# Mutating a minibinder against a ClbS/DfsB family protein

The starting design is a 64-residue minibinder that lays its first helix against a bacterial four-helix bundle protein of the ClbS/DfsB family.

Target: MRAYSSKEELKEEIRMRYAKYISEFEDIAEALKDCRCEGVDRSPAENLAYQVGWTTLLLKWENDEKASLAVHTPAEGFQWNGLGELYQWFNATYAHLSLATLKTILDHNIESVYQFIDSLSDAELFLSHQQEGADESTKTAIWEVAKLIRINNSSTFRHV

Starting binder: QAFKRNELRKLMIYILEKLFIHGFVMTPKDKRQEREVGQAIADFQAGKITFEELKQIIDEIAAQ

Predicted starting complex, target first:
């Protein structure tokens, strides 16, 4: 597994992973959008709604921060210790949409995620203290932390 | 309280990584994990734990 060395490498990794993820929906008939496979917690539509929900919230947090508005996390009227209610809200808001519409929304959100990553400084991208003109050893440490942000693991996403 | 800007950005990057590199974000296996993950993020938001502590706690929860 290669460490991220720049914004471009992070974006490329996300692009590759997104392409792999979204390709899983190419063979799903619209009539089956609400069908759950055994052992899978979400239908195809609910799976896309989850991704649309989170990417939409992340972009709203960034936009509100840039506009000097109060940032309400995870969302207005929701608490982190009540994520089940948030996920029900994602489903209510998005999961009724067609798979094609959900994919289109998510494609647009992913492009906005790339713009968000482009707006980051090196210090904002990495966990270490901000330093102007950080040298190569500092960048290496930041990239090691970014690798460690990758958590676990082998739980197959939506297919099992 | 609202997140400090740098702490919000760390959480945002963390969530993006979970969404796209692992294929799920804070997708607990049951209601207990859901509650524990959410509480850890709430504690981070409140400044009770650092970002590194948040990551350790979520790793421990995911390993259960």
């Amino acid at each position: 597994m290669r460490a991220y060395s720049s914004k471009e490498e992070l974006k490329e990794e996300i692009r590759m992973r997104y392409a792999k993820y979204i390709s899983e929906f190419e063979d799903i008939a619209e009539a089956l959008k609400d069908c759950r496979c055994e052992g899978v917690d979400r239908s195809p539509a609910e799976n896309l709604a989850y991704q649309v929900g989170w990417t939409t919230l992340l972009l709203k947090w960034e936009n509100d921060e840039k506009a000097s508005l109060a940032v309400h996390t995870p969302a207005e009227g929701f608490q982190w210790n009540g994520l089940g209610e948030l996920y029900q809200w994602f489903n209510a808001t998005y999961a009724h949409l067609s798979l094609a519409t959900l994919k289109t929304i998510l494609d647009h959100n992913i492009e906005s995620v790339y713009q968000f990553i482009d707006s980051l400084s090196d210090a904002e991208l990495f966990l270490s203290h901000q330093q102007e003109g950080a040298d190569e050893s500092t960048k290496t440490a930041i990239w090691e932390v970014a690798k460690l942000i990758r958590i676990n693991n082998s739980s197959t996403f939506r297919h099992v | 309280q609202a997140f400090k800007r740098n702490e919000l950005r760390k959480l945002m990057i963390y969530i993006l990584e979970k969404l796209f590199i692992h294929g799920f974000v804070m997708t607990p296996k049951d209601k207990r994990q859901e509650r524990e993950v959410g509480q850890a993020i709430a504690d981070f938001q409140a400044g009770k734990i650092t970002f590194e502590e948040l990551k350790q706690i979520i790793d421990e929860i995911a390993a259960q």

Binder L8, M12, I15 and L16 cover a hydrophobic surface that includes target W54, L58, W61 and F116, while binder R5 and R9 pair with nearby glutamates. The following loop and second helix add further contacts.

All structures and outcomes here are computed, and none has been measured. Each step is compared with the baseline, the best design up to that point.

## 1. H22W/I41V

What happens with a larger ring in the binder's loop and a smaller side chain in helix 2? H22W/I41V is predicted to leave binding about the same. Neither histidine nor tryptophan at 22 engages the target consistently, and V41 touches target W80 as isoleucine does. The starting design remains the baseline.

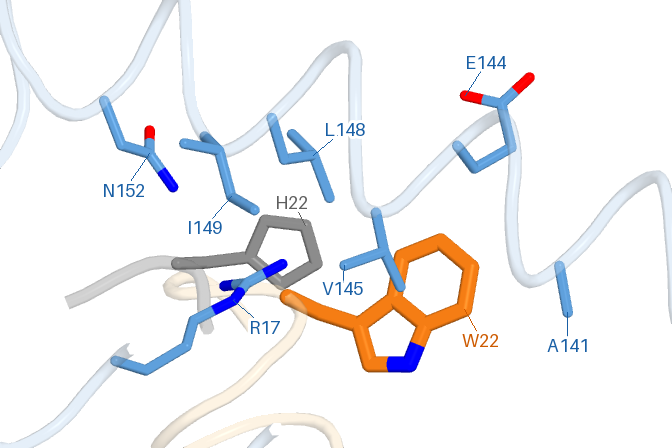
H22W near target R17, V145 and L148, with the old side chain gray, the new one orange and target residues blue. In every panel, a dashed line is a polar contact in that particular model; the text goes by what most predictions agree on, which may be fewer bonds.

## 2. F3W/E34P

How does the binder respond to tryptophan near its N-terminus and proline in helix 2? F3W/E34P is predicted to weaken binding and is dropped. In the baseline, binder F3 meets target T73 and binder E34 meets target L83. The variant cannot be placed reliably. Proline may disturb the helix, but either mutation could be responsible.

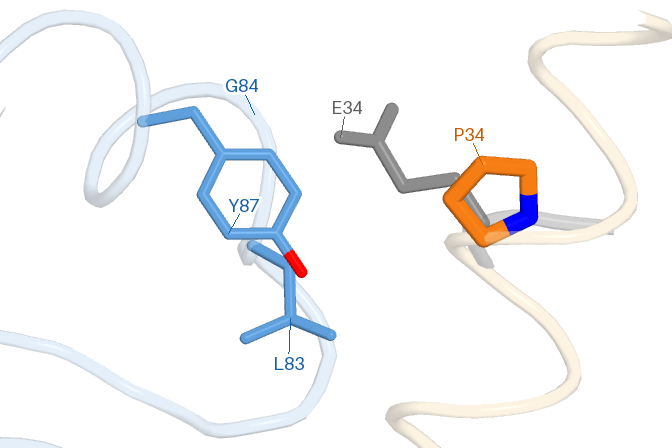
E34P laid onto the earlier pose, beside target L83, G84 and Y87.

## 3. R5K/G38T

What follows from exchanging one positive residue for another and giving a glycine a side chain? Binding is predicted to weaken sharply with R5K/G38T, so both are discarded. Binder R5 forms salt bridges with target E65 and E124, while binder G38 grazes target W80, N81 and L83. With no dependable model of the variant, poorer charge pairing and crowding by threonine both remain possible.

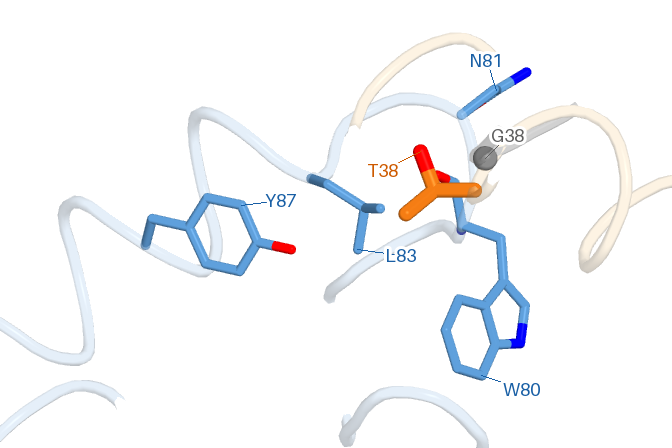
G38T laid onto the earlier pose, near target W80, N81 and L83.

## 4. F3L/L16V

What if two hydrophobic residues shrink together? F3L/L16V is predicted to weaken binding, and the baseline stands. Binder F3 touches target T73, and binder L16 nestles against target L58, V113 and F116. Valine is shorter and less suited to a helix, but the variant's placement is uncertain and its effect cannot be separated from that of F3L.

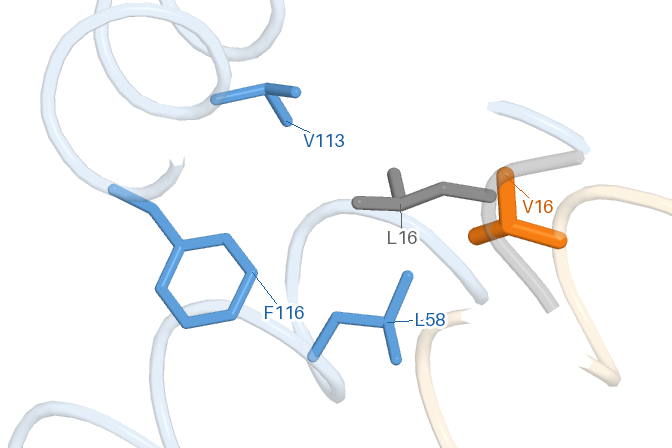
L16V laid onto the earlier pose, facing target L58, V113 and F116.

## 5. L8K

What does lysine do at position 8 of helix 1? L8K is predicted to weaken binding and is not kept. The leucine lies against target W61 and V71, whereas the lysine variant has no trustworthy bound arrangement. A charge probably suits these nonpolar neighbours poorly.

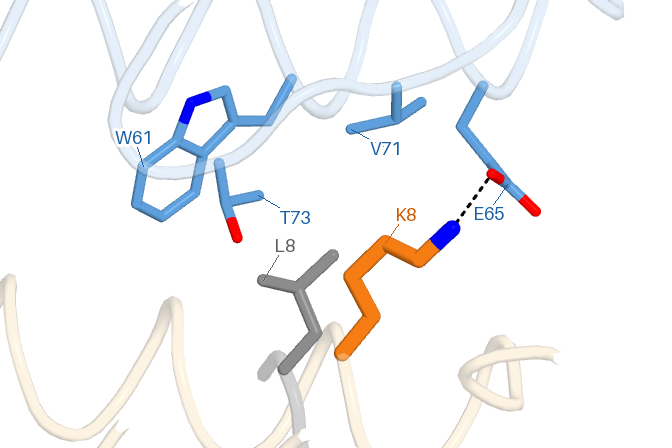
L8K among target W61, E65, V71 and T73.

## 6. L8V

How does valine fare at the same position? Predicted binding is essentially unchanged by L8V, so leucine stays. Valine retains target V71 but loses W61, and contacts are traded elsewhere as the binder moves. Together with step 5, this suggests that nonpolar character matters more here than exact size.

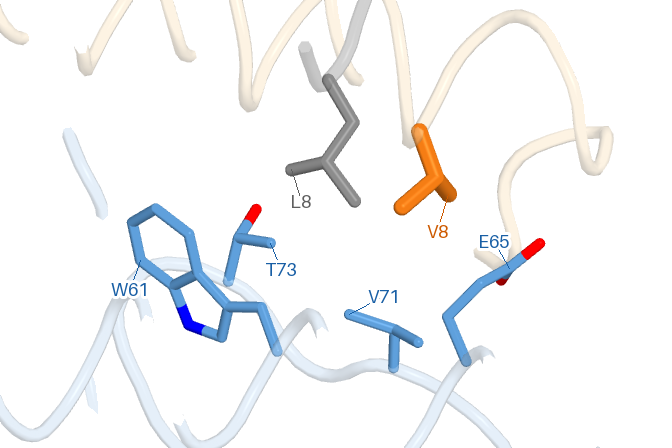
L8V beside target W61, E65, V71 and T73.

## 7. I21T

What is the effect of a small polar residue at loop position 21? I21T is predicted to strengthen binding and becomes the baseline. Isoleucine touches target Y4, E13 and R17, with a backbone hydrogen bond to R17. Threonine touches target R17 and N153, and its hydroxyl may be better suited to these polar surroundings. The binder also resettles, giving its R9 a further salt bridge to target E65, so the benefit need not be local.

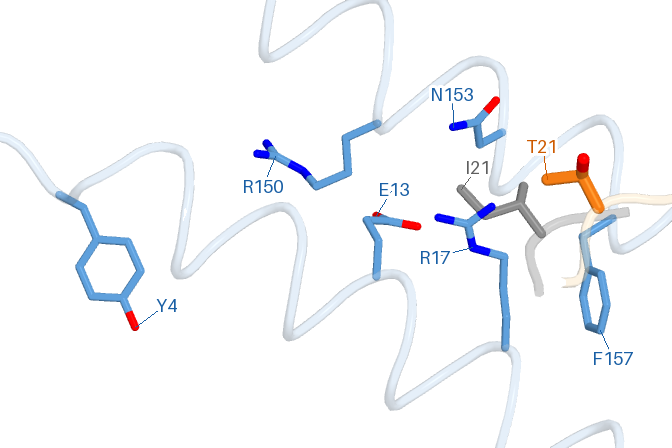
I21T with target Y4, E13, R17 and N153.

## 8. K55E

What comes of reversing a charge in helix 3? K55E is predicted to weaken binding, so lysine is retained. Neither residue makes a lasting target contact, leaving no direct explanation. The binder does move, and its R9 loses the salt bridge to target E65, although its R5 gains one to target E124.

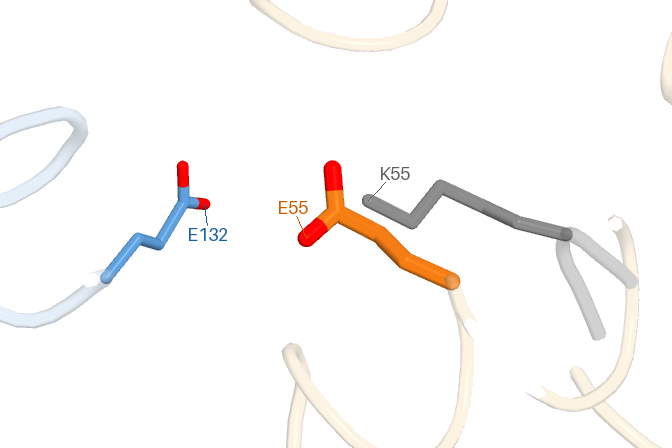
K55E with target E132.

## 9. R9M/L11F

How do methionine and phenylalanine fare in helix 1? R9M/L11F is predicted to weaken binding greatly and is set aside. Binder R9 pairs with target E62, E65 and E124, while binder L11 only brushes target W80. Methionine cannot form those salt bridges, a plausible cause, but there is no reliable placement and the bulkier F11 may contribute.

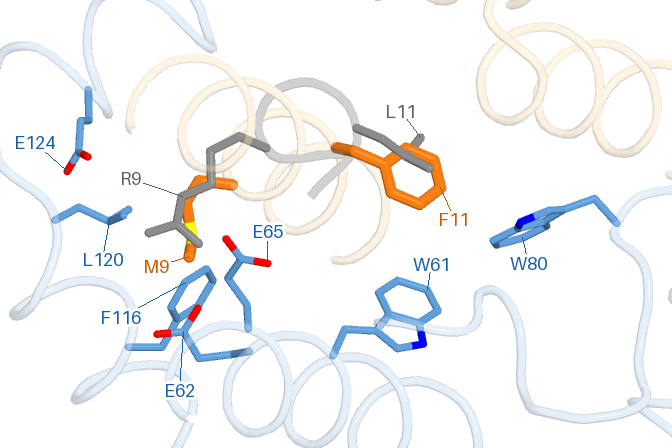
R9M/L11F near target W61, E62, E65, W80 and E124.

## 10. R9P

What does proline alone do at position 9? A large weakening of binding is predicted for R9P, and arginine stays. The salt bridges to target E62, E65 and E124 give way to faint contact with target L120 and E124. Both replacements at this position remove the positive charge, suggesting that it matters, though proline may also distort helix 1.

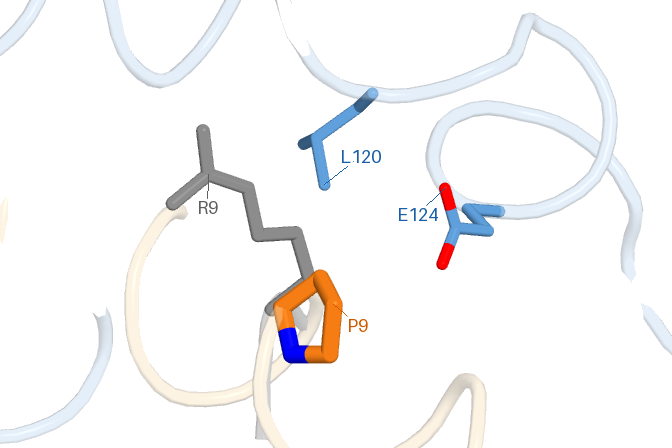
R9P near target L120 and E124, with the old binder laid onto the new pose.

## 11. E17K/F20Y

What about a charge reversal in helix 1 combined with a hydroxyl on the loop's F20 ring? E17K/F20Y is predicted to weaken binding severely and is dropped. Binder E17 makes a backbone hydrogen bond with target R17, and binder F20 sits among target R17, Y18, Y21, Q51 and I110. Lysine could repel the arginine, or the hydroxyl could be hard to bury. The variant's position is too uncertain to decide.

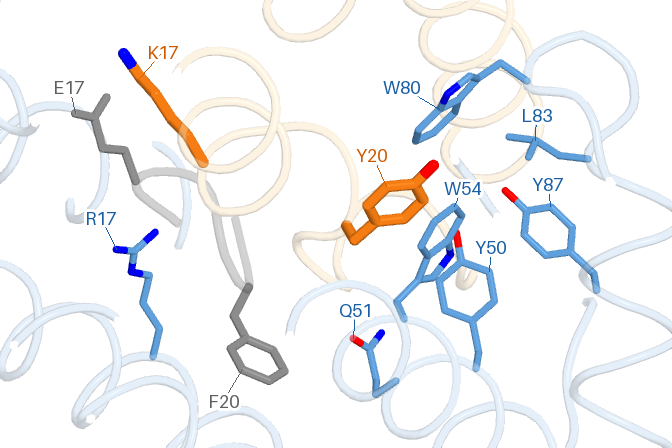
E17K/F20Y laid onto the earlier pose, with target R17, Y50, Q51 and W54.

## 12. L19M

What happens when loop residue 19 becomes longer and unbranched? L19M is predicted to weaken binding substantially and is not carried forward. Leucine touches target I14 and V113 and has a backbone hydrogen bond with target R17. Methionine lies against target W54 and T55 instead, and binder F20 loses target Y18. The loop's altered seating may be the cost in this variant.

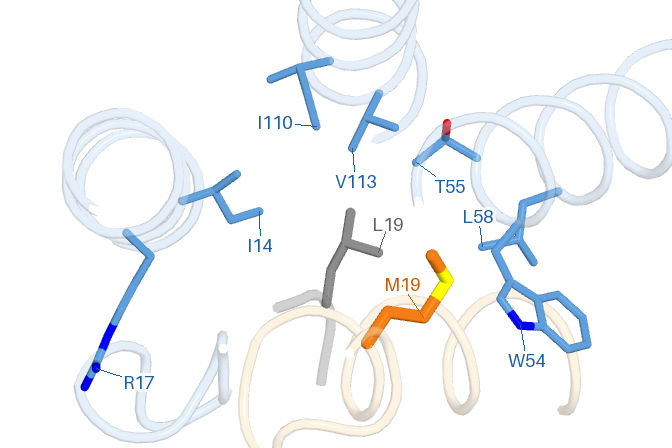
L19M among target I14, R17, W54, T55 and V113.

## 13. R5L/E34R

What results from removing an arginine from helix 1 and adding one to helix 2? Binding is predicted to weaken with R5L/E34R, leaving the baseline in place. Binder L5 still touches target E65 but cannot form arginine's salt bridge, and binder R34 gives up the glutamate's contact with target Y87. Either loss could matter.

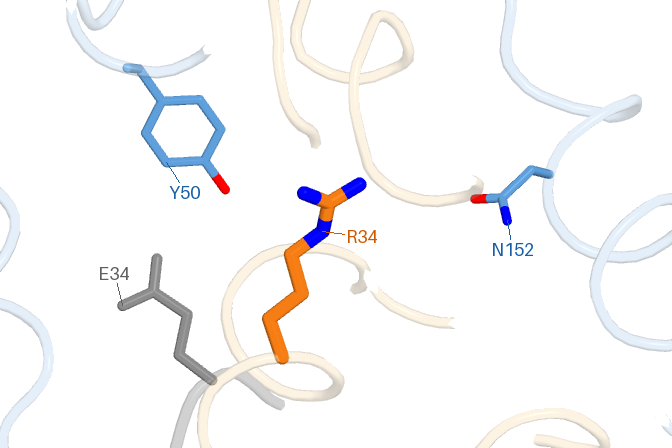
E34R with target Y50 and N152, the old binder laid onto the new pose.

## 14. L19M/E34D

How does methionine at 19 behave alongside a shorter acid at 34? L19M/E34D is predicted to leave binding roughly level with the baseline and is not adopted. Binder M19 touches target T55, and binder D34 hydrogen-bonds to target Y87, which glutamate only rests against. Comparison with step 12 suggests that E34D offsets L19M, perhaps through that bond. Methionine's effect therefore depends on context.

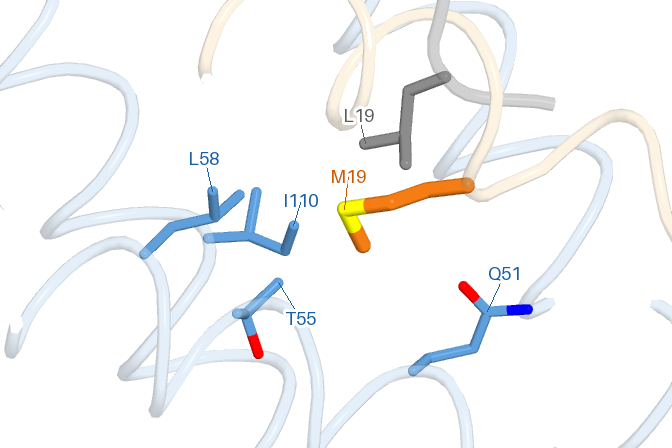
L19M near target Q51, T55 and L58, with the old binder laid onto the new pose.

## 15. E17I/M26A

What do isoleucine in helix 1 and alanine in the loop bring? E17I/M26A is predicted to weaken binding, and neither mutation is kept. Binder I17 reaches target L148, but the backbone hydrogen bond with target R17 disappears. Binder M26 touches target W54 and has a backbone hydrogen bond with target Q51, whereas alanine merely skims target D41. Binder F20 also loses target Y18 and Y21, so the cost may be spread along the loop.

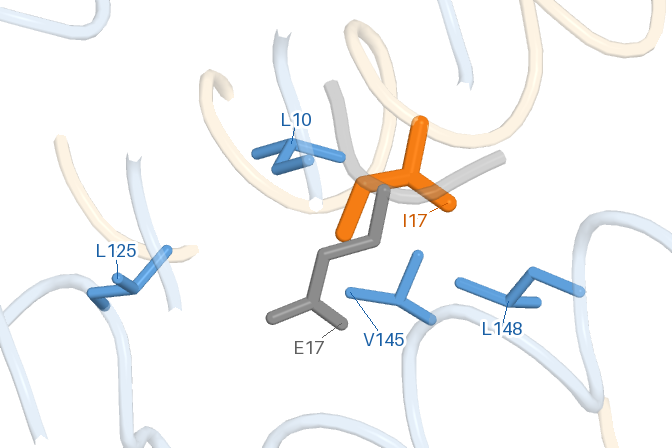
E17I with target L125, V145 and L148.

## 16. K29R/D30E

What is the effect of two charge-preserving swaps in helix 2? K29R/D30E is predicted to strengthen binding greatly and becomes the baseline. Neither position holds a consistent target contact before or after, so local contacts do not explain the result. As the binder repositions, its L8, L11 and E17 gain target E65, W61 and L148, respectively, while some other contacts lapse. An indirect effect on helix shape is possible, but neither mutation can be credited alone.

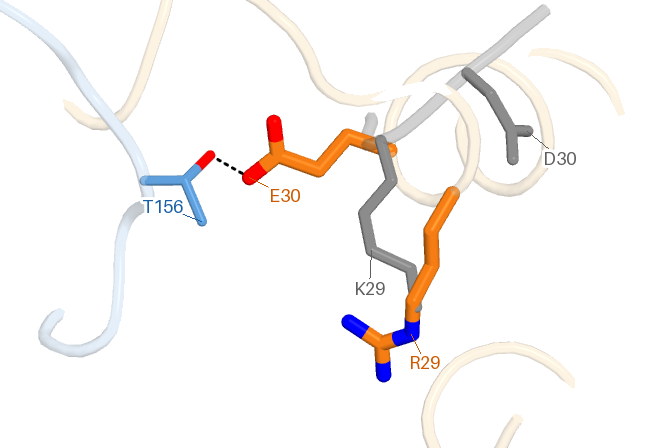
K29R/D30E with target T156, the old binder laid onto the new pose.

## The resulting design

The best design carries I21T/K29R/D30E. It has a confidently modelled interface and is predicted to bind much more strongly than the starting design.

Final binder: QAFKRNELRKLMIYILEKLFTHGFVMTPREKRQEREVGQAIADFQAGKITFEELKQIIDEIAAQ

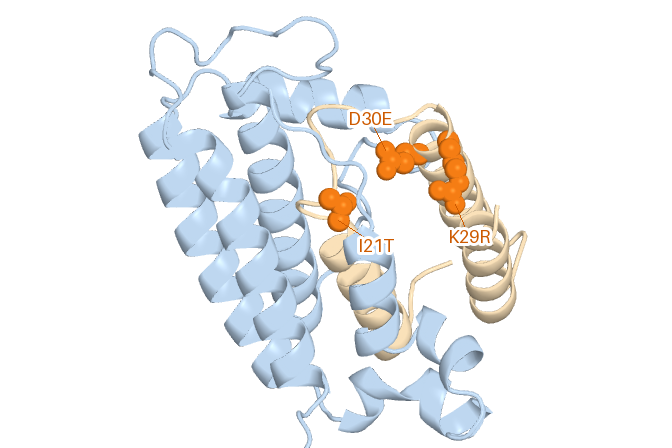
The final complex, with the target pale blue, the binder pale orange and side chains that differ from the start as orange spheres.

## What this target wants

The predictions favor a hydrophobic face on helix 1, with binder L11, M12, I15 and L16 covering target W54, L58, W61, W80 and F116. Position 8 accepts leucine or valine. Arginines at binder positions 5 and 9 supply positive charge for target E65, E62 and E124.

In the loop, the favored design has threonine at 21, near target N152 and S155, and phenylalanine at 20, against target Y18, Y21 and I110. Binder F24 reaches target F25, V40 and V160, though it is never varied. In helix 2, an acid at 34 can hydrogen-bond to target Y87, and binder I41 rests on target W80. The R29/E30 pair is favored without touching the target. So is lysine over glutamate at 55, which in the final model lies against target W143.

The predictions argue against lysine at 8, proline at 9 and methionine at 19 on its own. More tentatively, since the evidence comes from paired mutations, they discourage replacing binder R5, L16, E17, F20 or M26, adding bulk at 38, or giving up the acid at 34.